Fitting an antibody to a Fischerella pentapeptide repeat protein

A tyrosine sits on a short helix of a pentapeptide repeat-containing protein from Fischerella, offering a ring to pack against and a hydroxyl for hydrogen bonding. That protein is our target, and the binder is an antibody Fv, a pair of heavy and light variable domains.

The target sequence: MDADLIFANFTGADITKADLRGATLNETIWINALVNKCEFGEGIGLSNQQRQYLLLGGVIFSSSKLD

The starting antibody: VH: QVQLQQPGAELVKPGASVKLSCKASGYTFTDYWMNWVKQRPGQGLEWIGNIYPGNGQANYNERFKSKATLTVDTSSSTAYMQLSSLTSDDSAVYYCARNDPDIPSYDYWGQGTLVTVSA VL: EIVMTQAAPSVPVTPGESVSISCRSSKSVVDSEDENYLYWFLQRPGQSPQLLIYRVSNRYSGVPDRFSGSGSGTAFTLRISRVEAEDVGVYYCLQILELPSTFGAGTKLELK

Folding the sequences together gives this model.
Amino acid sequence: MDADLIFANFTGADITKADLRGATLNETIWINALVNKCEFGEGIGLSNQQRQYLLLGGVIFSSSKLD
Amino acid sequence: QVQLQQPGAELVKPGASVKLSCKASGYTFTDYWMNWVKQRPGQGLEWIGNIYPGNGQANYNERFKSKATLTVDTSSSTAYMQLSSLTSDDSAVYYCARNDPDIPSYDYWGQGTLVTVSA
Amino acid sequence: EIVMTQAAPSVPVTPGESVSISCRSSKSVVDSEDENYLYWFLQRPGQSPQLLIYRVSNRYSGVPDRFSGSGSGTAFTLRISRVEAEDVGVYYCLQILELPSTFGAGTKLELK
């Protein structure tokens, strides 16, 4: 559940509707990534700028954690 | 100063298509999501979709997925929305609105384009 | 889709009085950092909407302090103290926590 995606490069990836809740996302790259309805939960490790870009692109940062 | 320029009106026939423009100035066009919003006369606001000019990624309200197509031309700092297969239900004012990521919210709006679909 | 409900379609007010406009969401608009993505816009007759209040209670640049916002989760209020003639128009709430972004149906402020 708590995947380590530190330094992952999602450039050009289509991960729409993917579930990344609990993942660690430090230093990730999201250039041209399709992320609509992707579940990020807390978005651990994202910068503020990354978080807002992803949110407006449809990423879900629900307050509910994955149990 | 941030400005979003939209033509004032378009008169179109049923069944045709129209391409609405939104020319941005006063900021870095590629760094801000652009939103499109519909308002029928005397009625409320409906979100159509958005587009990120930095990469062309667009997201659509399901209700408009077969009606609207969002594109950008980064060399002219212009966002476009094409509306297809026009009917009288498409007669409305269409706004573009920038989303400032630091707020985040729609901080600047165009003046709107009135589309009138008439035989 | 998150449905935004503004129960009152219009609110009459006498200049100088205070008024409250309500907005409710069908789902919490709170993110995992406990931020509420609830916004208020004013559309004056013949004009584009303009941002008044962002993230529940923050006044946008140039918005007079007689406008204030409150609430959390699913229930929100815009308060306008000492209403002036220039406050006439339709007030919309908006959420942007989830796409599609959705507006309330609007509440028209009318001077009596």
């Amino acid at each position: 559940m708590d995947a380590d995606l530190i330094f992952a490069n999602f450039t050009g990836a289509d991960i729409t509707k993917a579930d990344l809740r609990g993942a660690t996302l430090n230093e990730t790259i999201w250039i041209n990534a399709l992320v609509n309805k992707c579940e990020f939960g807390e978005g651990i490790g994202l910068s503020n700028q990354q978080r807002q870009y992803l949110l407006l692109g449809g990423v879900i940062f629900s307050s509910s954690k994955l149990d | 100063q941030v400005q979003l320029q939209q033509p004032g009106a378009e008169l179109v026939k049923p069944g045709a298509s129209v391409k609405l423009s939104c020319k941005a100035s006063g900021y870095t066009f590629t760094d801000y999501w652009m939103n499109w919003v519909k308002q029928r006369p005397g009625q409320g606001l409906e979100w159509i979709g958005n587009i990120y000019p930095g990469n062309g990624q667009a997201n659509y309200n399901e209700r408009f997925k077969s009606k609207a197509t969002l594109t950008v031309d980064t060399s002219s700092s212009t966002a476009y929305m094409q509306l297809s297969s026009l009917t009288s239900d498409d007669s409305a004012v269409y706004y573009c609105a920038r989303n400032d990521p630091d707020i985040p919210s729609y901080d600047y709006w165009g003046q709107g384009t009135l589309v009138t679909v008439s035989a | 889709e998150i449905v935004m409900t503004q129960a009152a379609p219009s609110v009459p007010v006498t200049p100088g009085e205070s008024v409250s406009i309500s907005c409710r969401s069908s789902k919490s608009v709170v993110d995992s950092e406990d931020e509420n993505y609830l916004y208020w816009f004013l559309q004056r007759p013949g004009q584009s909407p303009q941002l008044l209040i962002y993230r529940v209670s923050n006044r946008y640049s140039g918005v007079p302090d007689r406008f204030s916002g409150s609430g959390s989760g699913t229930a929100f209020t815009l308060r306008i103290s000492r209403v002036e003639a220039e406050d006439v128009g339709v007030y919309y709430c908006l959420q942007i926590l989830e796409l599609p972004s959705t507006f309330g149906a609007g509440t028209k402020l009318e001077l009596k």

Every structure and change in binding here is predicted, not measured. Numbering runs sequentially along each chain, with no antibody scheme. Binder residues are labelled heavy or light, and all others belong to the target.

At the start, heavy W33, Y52 and N55 surround that tyrosine, target Y53, while light D31, S32 and E33 gather around target R51. Each step edits the working design, meaning the best one so far.

In step 1, the binder carrying heavy Q57->W is predicted to roughly match the working design. The glutamine rests against target L34, whereas tryptophan reaches V35, Y53 and G57. The larger ring finds different neighbours without a clear benefit, so glutamine stays.

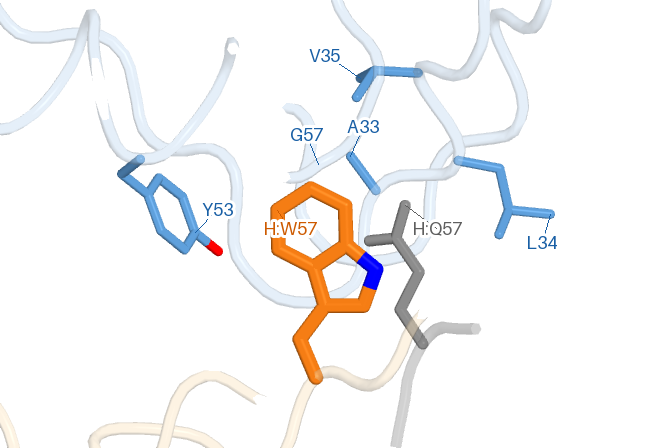
Heavy Q57->W, with the old side chain in gray, the new one in orange and target A33, L34, V35, Y53 and G57 in blue. These views use one predicted model apiece and draw its polar contacts as dashes; some don't hold up in repeat predictions, and the text doesn't count them.

With step 2's heavy N55->T and N59->D and light L97->T and E98->P, the modelled complex appears less stable than the working design. Heavy N55 had been hydrogen bonding to target Y53 and leaning on N32, while the others only grazed the target. Threonine may not reach as well, but the variant cannot be placed reliably enough to tell. The edits are dropped.

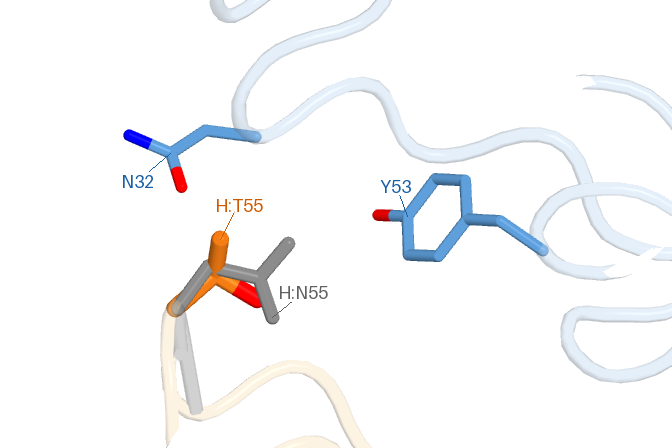
Heavy N55->T near target N32 and Y53, with the variant laid onto the earlier design's pose.

Step 3, heavy Q57->L, appears to improve predicted binding. Both side chains lie against target L34, so the contacts alone don't explain the gain. Plausibly a hydrocarbon suits that leucine better than a polar amide does, without the bulk of tryptophan. The edit joins the working design.

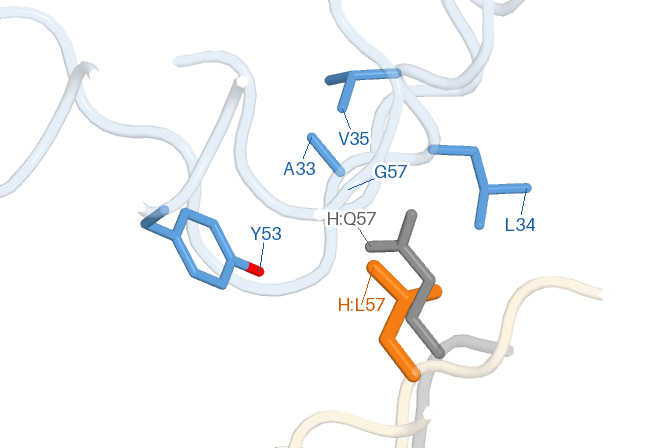
Heavy Q57->L among target A33, L34, V35, Y53 and G57.

Following heavy N55->M, N99->M and P104->Y and light L97->V in step 4, the binder is expected to hold the target far less tightly. No dependable pose emerges. Methionine is a poor substitute for heavy N55 in its hydrogen bond to target Y53, and enlarging heavy N99 and P104 could crowd target L56, which both touch. Either might contribute, and nothing is kept.

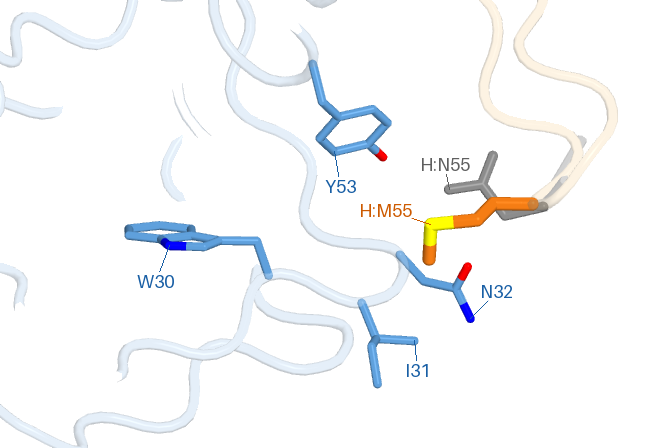
Heavy N55->M overlaid on the earlier pose, beside target W30, I31, N32 and Y53.

In step 5, the computed consequence of heavy P104->V and light L97->Y is stronger binding. The valine sits against target Q52, where proline met L56. Light L97 only skimmed target L55 and V59, but the tyrosine settles against I60. Covering that hydrophobic side chain may outweigh the loss of a hydrogen bond from light S32 to the target F61 backbone, though the two edits cannot be credited separately. Both carry forward.

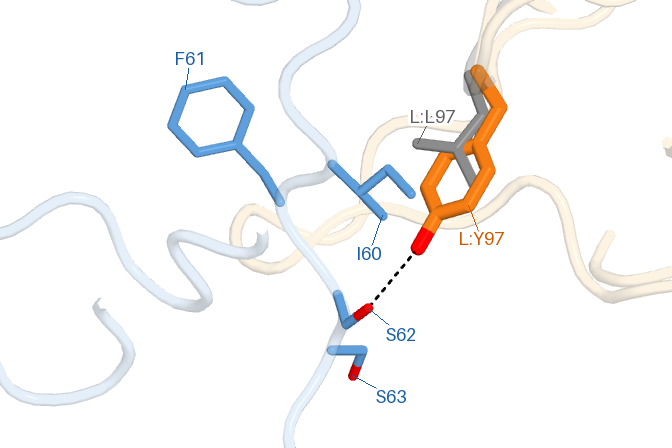
Light L97->Y alongside target I60, F61, S62 and S63.

The step 6 binder, carrying heavy N50->E and P101->I, is predicted to fall far short of the working design. Heavy N50 had bonded to the backbone of target L56, and heavy P101 only brushed Q52. Glutamate cannot donate a hydrogen bond as asparagine can, and it might bury a charge, but the new arrangement is too uncertain to confirm this. Both edits are discarded.

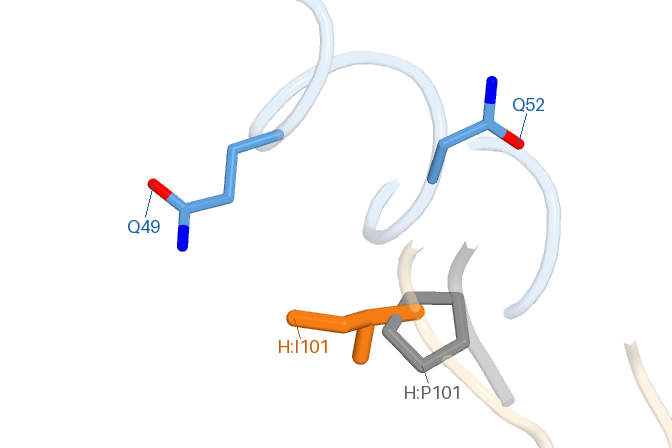
Heavy P101->I near target Q49 and Q52, superimposed on the earlier pose.

Carrying light S28->A and S32->D in step 7, the complex is modelled as less stable. Alanine gives up a hydrogen bond to target D67. Aspartate forms a salt bridge with target R51 but loses the serine's hydrogen bonds to the backbone at G41 and F61. Although light Y97 picks up a bond to that F61 backbone, the new interactions seem not to repay the losses. Both serines stay.

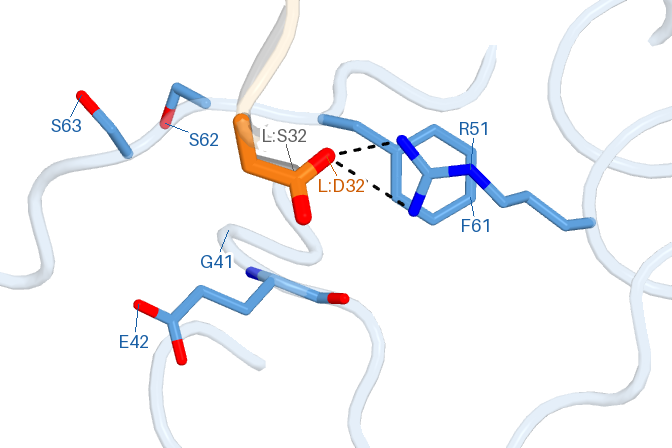
Light S32->D amid target G41, E42, R51, F61, S62 and S63.

Step 8's light D34->Q and L99->T appear to have little effect on predicted binding. Light position 34 hardly reaches the target with either residue. Threonine keeps the leucine's backbone hydrogen bond to target K37 and trades packing against G58 for a hydrogen bond to N36, perhaps an even exchange. The working design is unchanged.

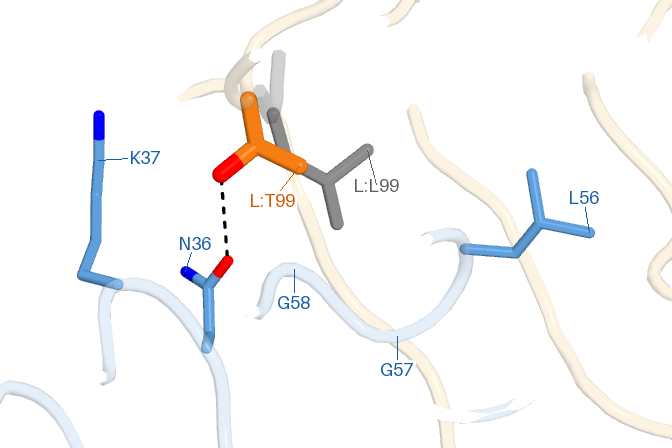
Light L99->T with target N36, K37, L56, G57 and G58.

After light E33->F and E98->Y in step 9, the binder is expected to bind much more weakly. Phenylalanine still lies along target R51 but cannot make the glutamate's salt bridge, and tyrosine simply inherits the contact with target I60. Light Y97 gains contacts, while light D31 leaves target F61 and light L99 loses its bond to target K37. Charge pairing probably matters more here than aromatic surface. Neither edit is retained.

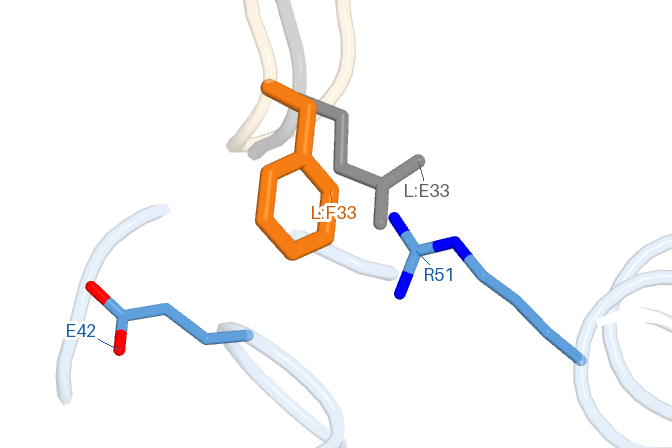
Light E33->F next to target E42 and R51.

Step 10 brings heavy N55->D and P101->T with light V30->L and N58->D, and the predicted result is strengthened binding. Heavy D55 keeps the hydrogen bond to target Y53 and adds one to the N32 backbone. Unlike threonine or methionine, aspartate preserves asparagine's shape, which may be why it fits. Heavy T101 bonds through its backbone to target Q52, light L30 closes on target S63, and heavy N59 now meets target G57. Light D58 makes no lasting contact. All four edits are adopted, with their individual shares unknown.

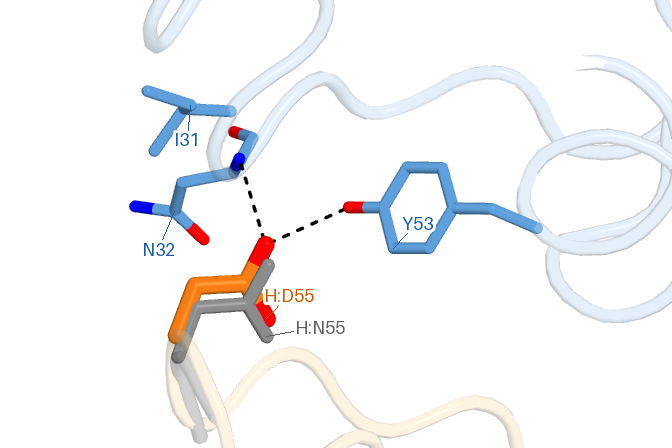
Heavy N55->D beside target I31, N32 and Y53.

In step 11, a binder with heavy W33->F and V104->P and light D34->A and L99->F is predicted to underperform the working design by a wide margin. Its placement is unresolved, but the old contacts show what is at stake. Heavy W33 spans target Y53, L56 and G57 and bonds to the Y53 backbone, which phenylalanine, lacking a ring NH, cannot do. Alanine likewise cannot keep the salt bridge that light D34 now makes with target K65. The set is rejected.

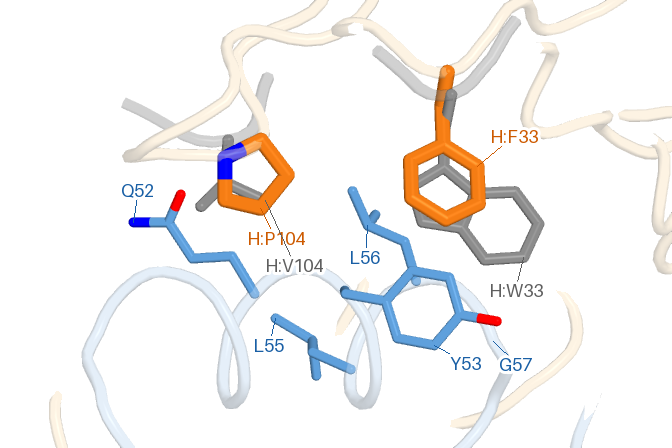
Heavy W33->F and V104->P laid onto the earlier pose, with target Q52, Y53, L55, L56 and G57.

With heavy L57->R and light E33->D in step 12, the computed complex appears far less stable. It has no trustworthy geometry to inspect. Arginine brings a long, charged side chain to where leucine loosely bordered target N32, A33, L34 and Y53, and aspartate may be too short to pair with target R51 as glutamate does. Neither edit survives.

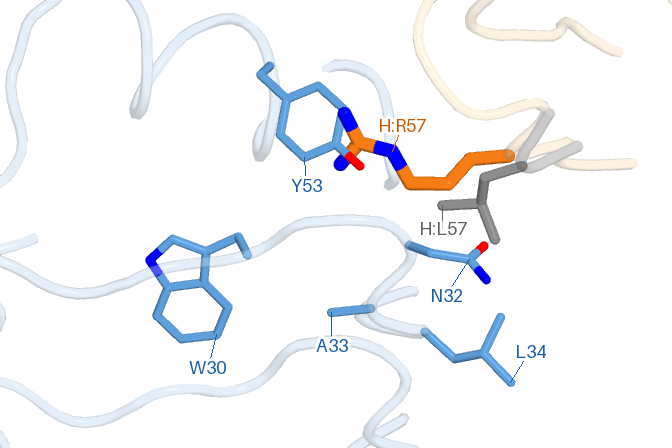
Heavy L57->R superimposed on the earlier pose, near target W30, N32, A33, L34 and Y53.

Step 13, heavy N50->Y with light L30->I, appears to impair predicted binding severely. Again the model cannot position the binder with confidence. The light edit modestly reshapes a contact with target S63, while the heavy edit puts a large ring where a small amide bonded to the target L56 backbone. Together with step 6, this casts suspicion on replacing heavy N50. The working design stands.

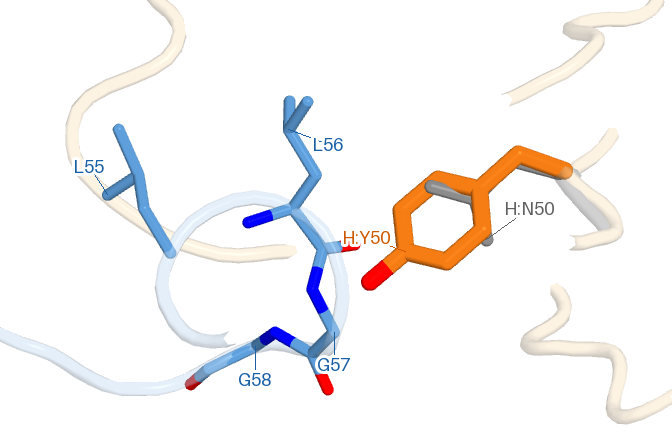
Heavy N50->Y overlaid on the earlier pose, with target L55, L56, G57 and G58.

Following light S32->I and D34->S in step 14, the binder is expected to grip far less tightly. Isoleucine touches target S63 but abandons the hydrogen bonds to G41, R51 and F61, and the salt bridge from light D34 to target K65 disappears. Heavy N59 and light L30 and E33 also lose packing, suggesting that these polar links help seat the wider interface. Both edits are set aside.

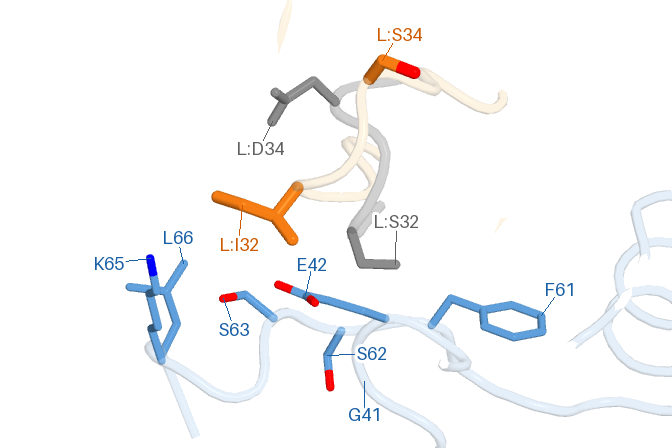
Light S32->I and D34->S with target G41, E42, F61, S62, S63, K65 and L66.

In step 15, the modelled consequence of heavy L57->N and light Y37->L is tighter binding. Where heavy L57 made only glancing contact, asparagine nestles against target N32 and hydrogen bonds to Y53 and the A33 backbone. Its amide, on a shorter stalk than the original glutamine's, may be better placed for these partners. Light L37 keeps the contact with target L55 and could also contribute. Both enter the working design.

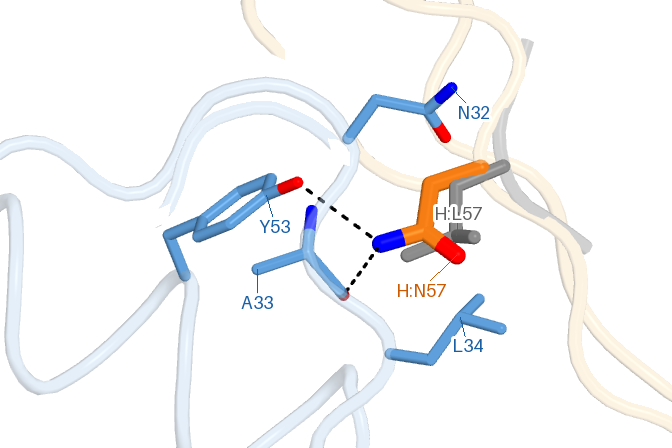
Heavy L57->N among target N32, A33, L34 and Y53.

The step 16 binder, carrying heavy T101->Y and light L30->H, is predicted to bind about as well as the working design. Threonine was only brushing target Q52, whereas tyrosine lies against Q49 and bonds to its backbone. Histidine meets target L66 instead of S63, and light D31 slips off target F61. Gains and losses seem to cancel, and the edits are not taken.

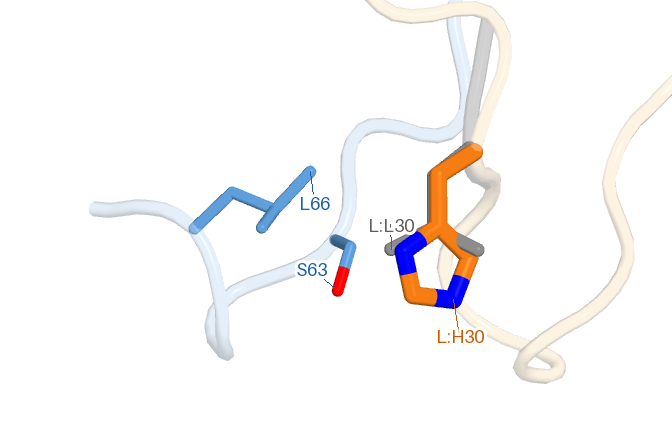
Light L30->H near target S63 and L66.

The best design overall is therefore the one from step 15, predicted to bind far better than the start. It carries heavy N55->D, Q57->N, P101->T and P104->V, and light V30->L, Y37->L, N58->D and L97->Y.

Its sequence: VH: QVQLQQPGAELVKPGASVKLSCKASGYTFTDYWMNWVKQRPGQGLEWIGNIYPGDGNANYNERFKSKATLTVDTSSSTAYMQLSSLTSDDSAVYYCARNDTDIVSYDYWGQGTLVTVSA VL: EIVMTQAAPSVPVTPGESVSISCRSSKSVLDSEDENLLYWFLQRPGQSPQLLIYRVSDRYSGVPDRFSGSGSGTAFTLRISRVEAEDVGVYYCLQIYELPSTFGAGTKLELK

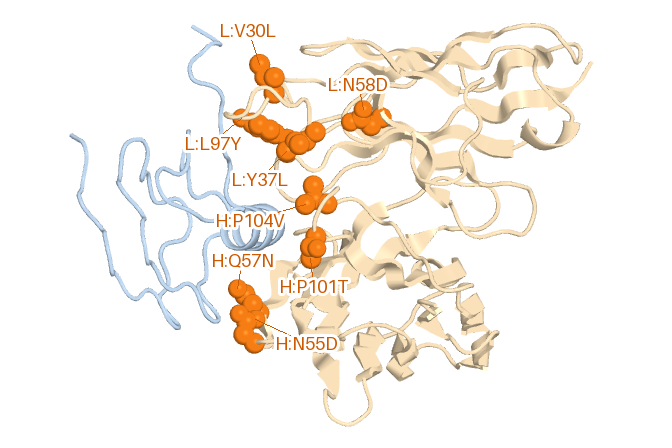
The whole final complex, with the target in pale blue, the binder in pale orange and side chains that differ from the start as orange spheres.

The predictions favor a binder that covers the target's helix and places short polar side chains precisely around it. At target Y53, that means aromatic packing from heavy W33 and Y52, with hydrogen bonds from heavy D55 and N57. Heavy W33 and N50 engage the helix backbone, so hydrogen bond donors of their size look worth keeping. Hydrophobic surface suits heavy V104 against target Q52, light L37 against target L55, and light Y97 against target I60.

Around target R51, the predictions favor acidic light D31 and E33 flanking a small, hydrogen-bonding light S32, with light D34 and E98 pairing with target K65 and K37. They disfavor variants that put charge or bulk at heavy 50, remove the tryptophan at heavy 33, place arginine at heavy 57, or replace light S32 or E33. Each of those edits came with others, so they are best treated as likely hazards rather than isolated causes.